A tryptophan on a β-strand was the most distinctive residue of the site on this target, a type II toxin-antitoxin system PemK/MazF family toxin from Candidatus Microthrix sp. The binder was a nanobody (VHH), numbered sequentially along its chain.

Target sequence: MIARGRIWWTRLDKVRPAVIVSSDDVCDLEFWQIHVAPITSAAWHEDFPASVPVRLVEVSSSSYVSTLDTQLVARSHLVEHIGQLSSVEMQAVDAALRSVLGL

Starting nanobody: QVKLQQSGGGLVQPGGSLRLSCAASESLTVSNLMGWYRQAPGNQRELVATIIYSGITDYADSVKGRFTISRDNAKNTVYLQMNNLEPGDTAVYYCNLQRLSSSGQLFDYWGQGTQVTVSS

In silico complex, binder last:
Amino acid sequence: MIARGRIWWTRLDKVRPAVIVSSDDVCDLEFWQIHVAPITSAAWHEDFPASVPVRLVEVSSSSYVSTLDTQLVARSHLVEHIGQLSSVEMQAVDAALRSVLGL
Amino acid sequence: QVKLQQSGGGLVQPGGSLRLSCAASESLTVSNLMGWYRQAPGNQRELVATIIYSGITDYADSVKGRFTISRDNAKNTVYLQMNNLEPGDTAVYYCNLQRLSSSGQLFDYWGQGTQVTVSS
């Protein structure tokens, strides 16, 4: 199911896990592309300034949703459904997206 | 935690074929991405092929049409069939399993590596 907060193996630069961040209304439109945010084990993100935590949503002790690296993909690039984020985790993603986008 | 046991490899002439195997110590699920990487001396490790649970594959351009990744779910094993081998395919080949846990943690597991040598 292609819906906001769902995690998919996604064909980006390589196959990576990513969270759907498009709205459910957009997800329901079969021909529209989908915005995703990759999940990364991002020790390298620790080098960023203190403001960076609003850009990276921690989903576990060593894994983050990268809201600065959102990408628009064709639905065919969503290759296999893995699971979904909790509502609490998605609220954190929502806050990070607003911060990154200046909303 | 997950152990990956590789087998296969060796020395072949150009144009030859080899089949690599990688057995996982745990059952494979939709949360697992398996693949093969290779590393020649002096180079960075590069992706060769990946396969997801449903069987969808992806390949590096340099091996398309010559290499085939496949899986046997009953044996928790992934294979790399390498045909029409070239000297440029000489490398240590590594099996990789990338797993996304139910708690959202991303793990990488690596096999021990196997040498493939294509002598000119």

All structures and binding outcomes described here were computed, and none was measured. In the starting model, the tryptophan, target W9, met all three CDR loops. CDR2 also hydrogen-bonded to target E80 and formed a salt bridge with target R11, while CDR3 reached target I7, P17, I82 and a serine-rich stretch. Each design was made from the running best, initially this starting sequence, and compared with it. Substitutions always refer to the binder.

I52->Y, in CDR2, was predicted to strengthen binding and became the running best. Tyrosine kept the isoleucine's contacts with target W9, V79 and E80 and added V15, suggesting that the ring covered this largely nonpolar surface more fully. Binder I56 also gained contact with target V79, and binder Q98 hydrogen-bonded to the target V15 backbone.

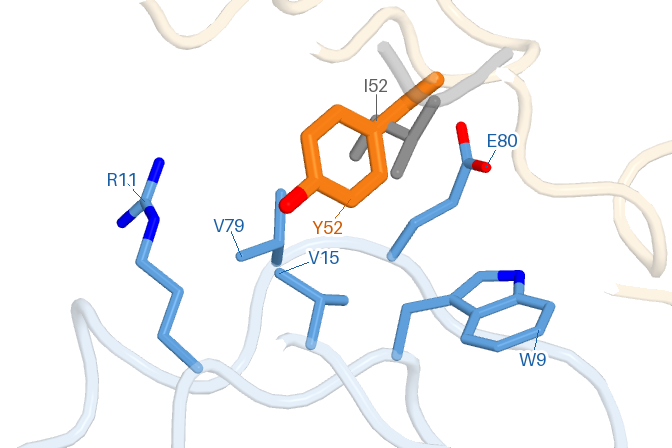
I52->Y beside target W9, V15, V79 and E80, with the old side chain gray, the new one orange and target residues blue. Dashes in these pictures mark polar contacts in a single prediction; the description keeps to bonds found in a majority of the models.

S31->T + L33->Y, both in CDR1, was predicted to bind far worse, and no reliable complex emerged. Binder S31 had only grazed target W9 and I82, whereas L33 had rested against W9 and V15. Tyrosine may have been too large there, but the two substitutions were not tested separately.

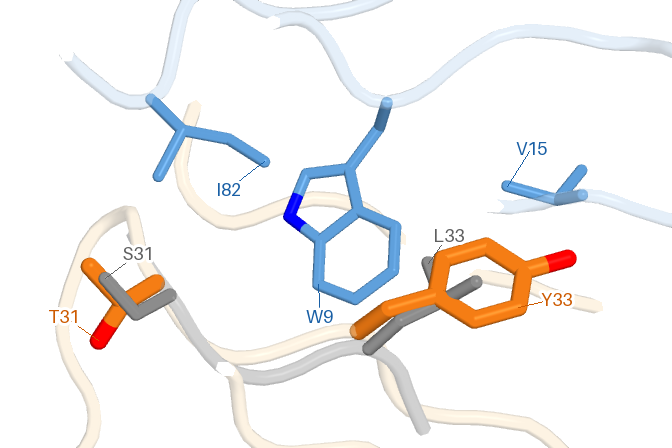
S31->T + L33->Y with target W9, V15 and I82.

For S31->F + L106->Y, the predicted effect was strongly negative, leaving the binder's placement uncertain. In CDR3, L106 had lain against target P17 and T40, with a backbone hydrogen bond to S63. Either new ring could have crowded the interface.

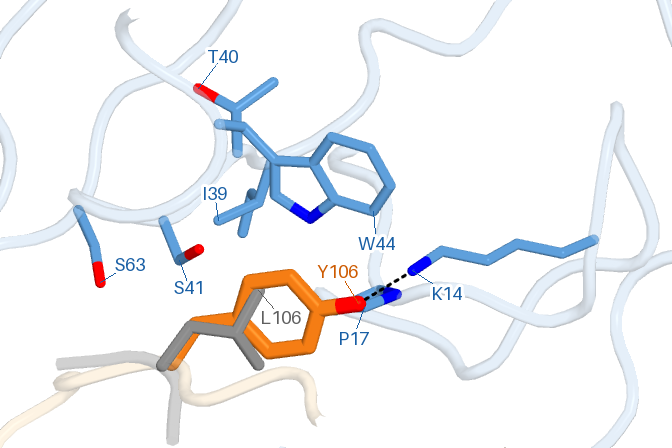
L106->Y with target P17, I39, T40 and S63.

Y52->W was predicted to weaken binding greatly. The tyrosine had fitted against target W9, V15, V79 and E80, but tryptophan gave no dependable binding mode. Its wider double ring probably exceeded the available space.

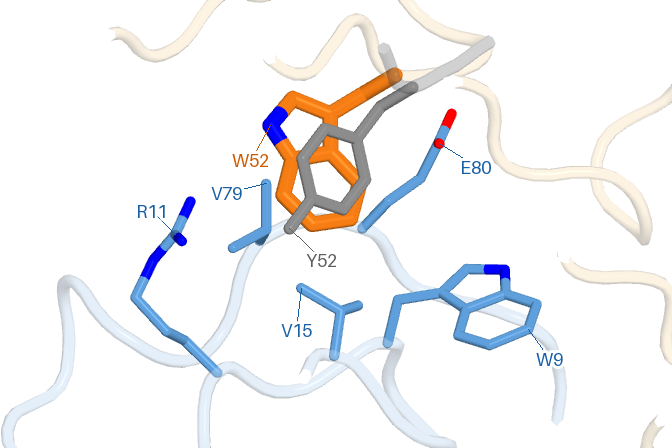
Y52->W with target W9, V15, V79 and E80.

With N32->L, in CDR1, the nanobody was predicted to bind more weakly. Both side chains merely brushed target W9, so the contacts did not explain the loss.

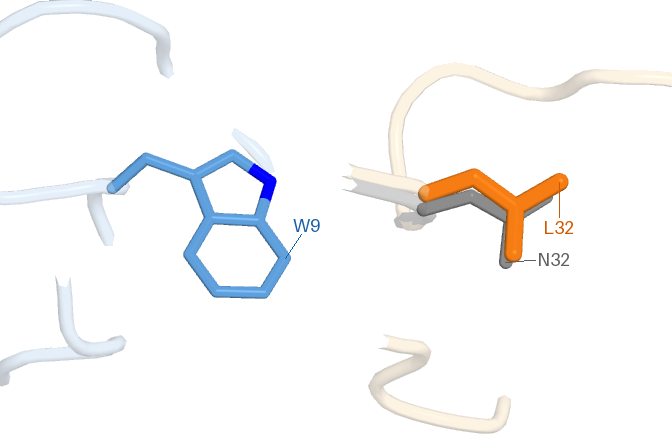
N32->L near target W9.

Q98->N, in CDR3, was predicted to bind more tightly and was carried forward. The shorter amide stayed against target W9 but gave up the hydrogen bond to the V15 backbone. Binder L106 traded its backbone hydrogen bond to target S63 for packing against S63 and I39. Shortening the side chain may have let the loop settle more snugly.

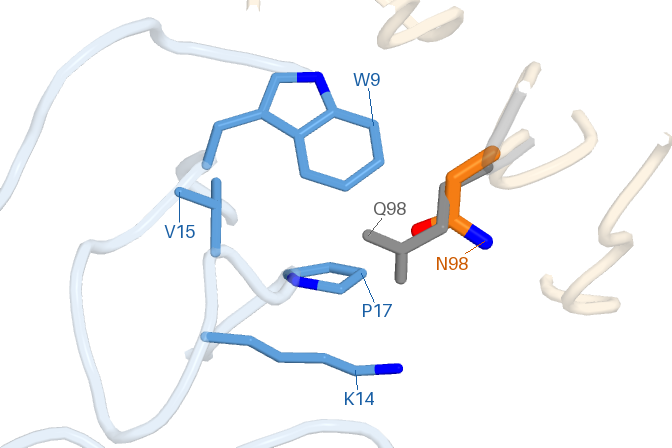
Q98->N with target W9, V15 and P17.

Y53->L, in CDR2, had a negative predicted effect. The backbone hydrogen bond to target E80 survived, but binder V30 lost contact with that glutamate. The ring may have helped support the neighboring CDR1 loop.

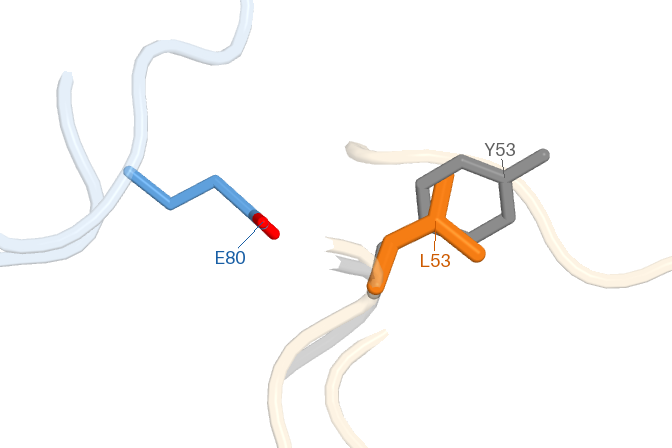
Y53->L beside target E80.

V30->I, in CDR1, was predicted to bind worse. Valine had made a backbone hydrogen bond to target W9 and leaned on E80, whereas isoleucine only skimmed W9, E80, H81 and I82. The extra carbon plausibly pushed the backbone out of hydrogen-bonding position.

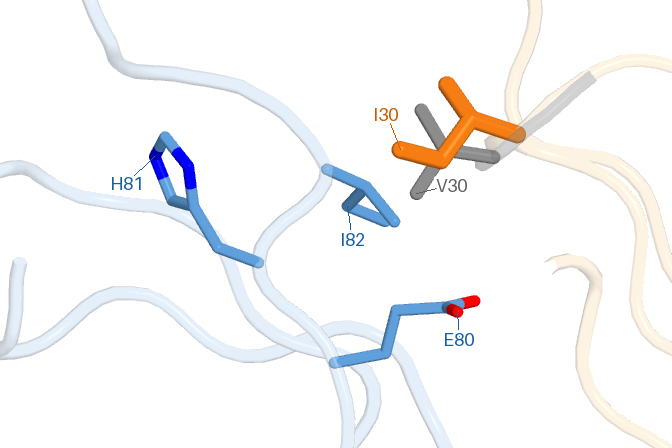
V30->I with target E80, H81 and I82.

V30->S + Y52->S was also predicted to weaken binding. Binder S30 preserved the valine's interactions. S52 hydrogen-bonded to target E80 and stayed against it, but no longer reached W9, V15 or V79, while binder L100 gained target I39. The lost aromatic packing was the likelier cause, although neither substitution was isolated.

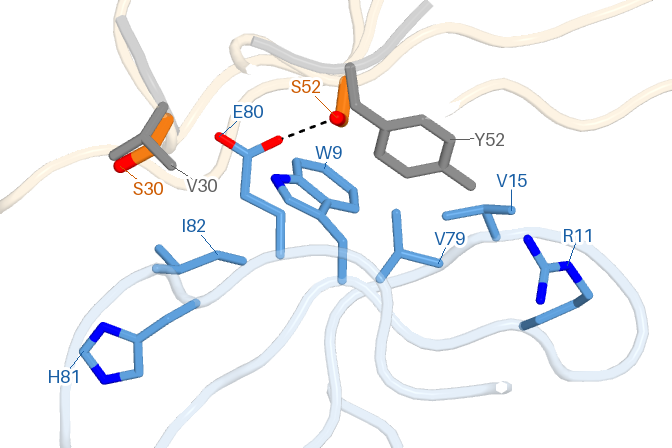
V30->S + Y52->S with target W9, V15, V79 and E80.

G104->N, in CDR3, left predicted binding about the same and was not kept. Glycine's backbone hydrogen bond to target S63 gave way to asparagine contact with target V59. Binder L106 switched from packing against S63 to a backbone hydrogen bond with it, and L100 reached target I39. These exchanges apparently balanced out.

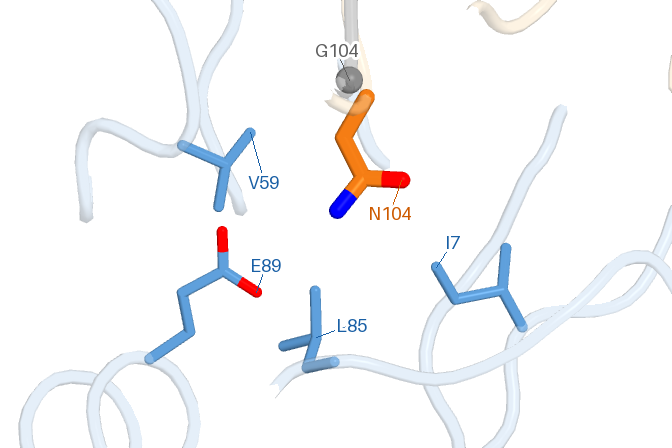
G104->N with target I7, V59, L85 and E89.

The predicted effect of L106->S was severely negative, with no convincing complex. Leucine had nestled among target P17, I39, T40, S41 and S63. A small polar side chain presumably could not fill this patch, which pointed to L106 as an anchor for CDR3.

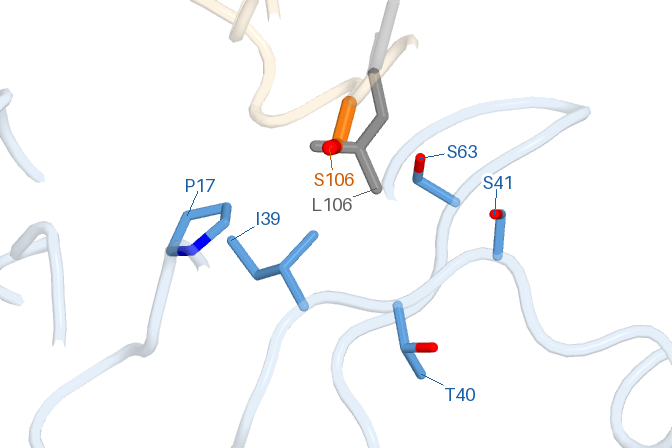
L106->S with target P17, I39, T40, S41 and S63.

Y52->W, now made alongside N98, was again predicted to bind far worse. No reliable arrangement replaced the tyrosine's contacts with target W9, V15, V79 and E80, reinforcing the inference of a size limit.

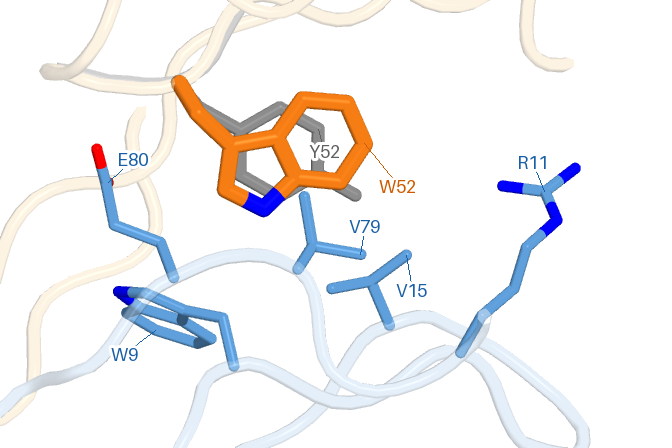
Y52->W in the N98 background, with target W9, V15, V79 and E80.

S31->H + T50->I was predicted to bind better and became the running best. Histidine turned the serine's glancing contact with target I82 into real packing. In CDR2, threonine had made no lasting target contact, whereas isoleucine reached target V15. Binder L100 also gained target I39. Both substitutions covered nonpolar surface, a plausible source of the gain, but their shares could not be separated.

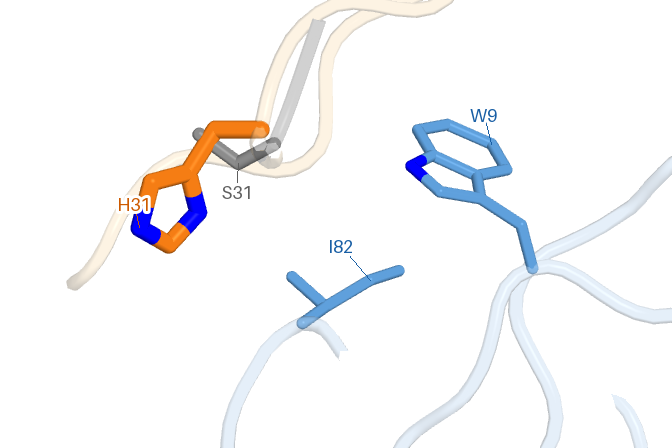
S31->H with target W9 and I82.

S54->Q, in CDR2, made essentially no difference to predicted binding and was set aside. The backbone hydrogen bond to target E80 remained, while packing replaced the serine's side-chain hydrogen bond to it. That side-chain bond therefore seemed replaceable.

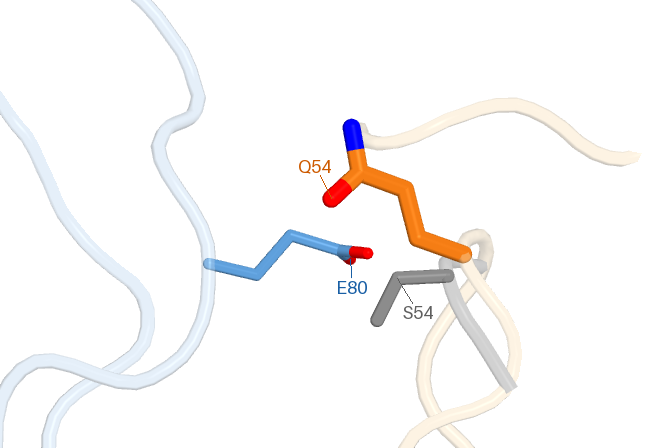
S54->Q beside target E80.

For Y53->H, the predicted effect was neutral, so tyrosine stayed. The backbone bond to target E80 persisted, although binder L100 lost target I7. Together with the leucine result, this suggested that a flat ring suited position 53, even though its link to the target ran through the backbone.

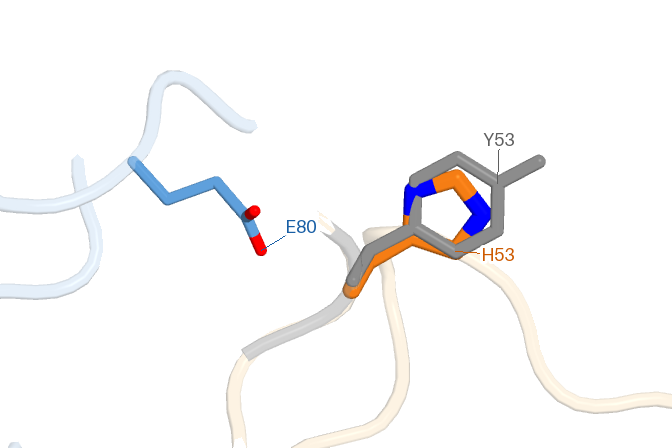
Y53->H beside target E80.

Q105->G, in CDR3, was predicted to bind about as well and was not adopted. Glutamine's packing against target S60 became a backbone hydrogen bond to it. Binder L106 gained a backbone bond to target S62 and lost packing against S63. This serine-rich edge appeared to accept several arrangements.

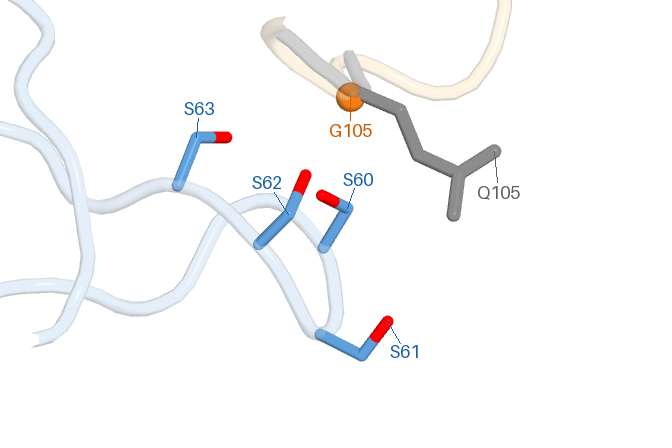
Q105->G with target S60, S61, S62 and S63.

D58->Y, in CDR2, was predicted to bind much more weakly. The aspartate's salt bridge with target R11 vanished, and tyrosine found no stable contact in its place. Binder L100 also lost target I7 and I39, suggesting that the charge pair helped hold the whole nanobody in position.

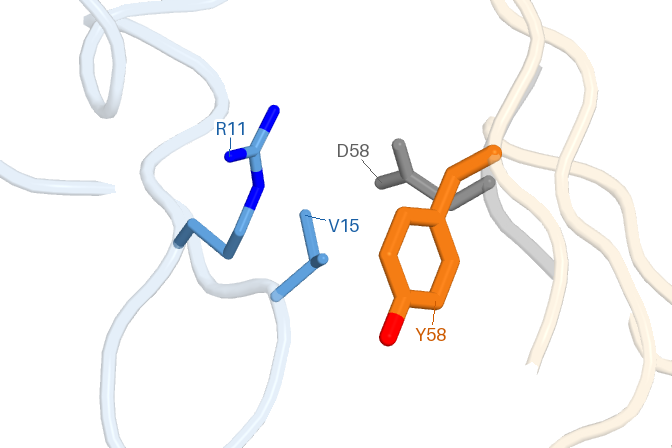
D58->Y with target R11 and V15.

The best design overall carried S31->H + T50->I + I52->Y + Q98->N. It was predicted to bind far better than the starting nanobody, and its interface was modelled with confidence.

Final nanobody: QVKLQQSGGGLVQPGGSLRLSCAASESLTVHNLMGWYRQAPGNQRELVAIIYYSGITDYADSVKGRFTISRDNAKNTVYLQMNNLEPGDTAVYYCNLNRLSSSGQLFDYWGQGTQVTVSS

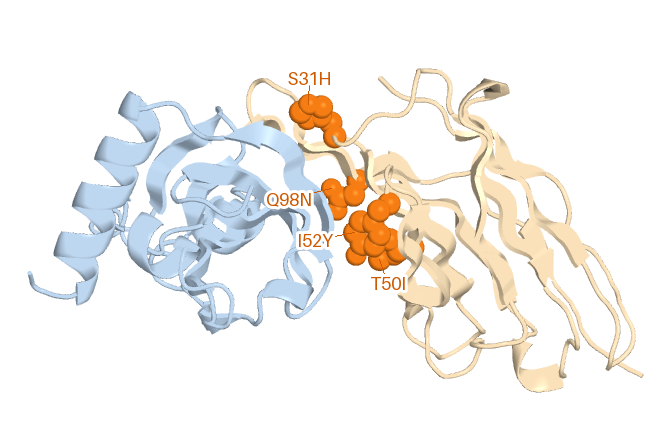
The final complex, with the target pale blue, the binder pale orange and side chains that differ from the start shown as orange spheres.

The predictions favored a binder that covered target W9 and its nonpolar neighbors with closely fitting side chains. Tyrosine at binder position 52 spanned target W9, V15, V79 and E80, and leucine at 106 filled the patch around target P17 and I39. Leucines at 33 and 100 added hydrophobic packing, as did H31 and I50, which were favored as a pair. Asparagine was preferred to glutamine at 98. The polar framework consisted of an acidic residue at 58 facing target R11, and backbone hydrogen bonds from binder position 30 to target W9 and from 53 and 54 to target E80. Position 53 did best with an aromatic ring, while 54, 104 and 105 tolerated the alternatives tried.

The changes most strongly disfavored by the predictions were tryptophan at 52, serine at 106 and tyrosine in place of the aspartate at 58. Isoleucine at 30 and leucine at 32 or 53 were also best avoided. Tyrosine at 33 or 106, threonine or phenylalanine at 31, and serine at 30 or 52 appeared only in unfavorable pairs, so their individual effects remained uncertain.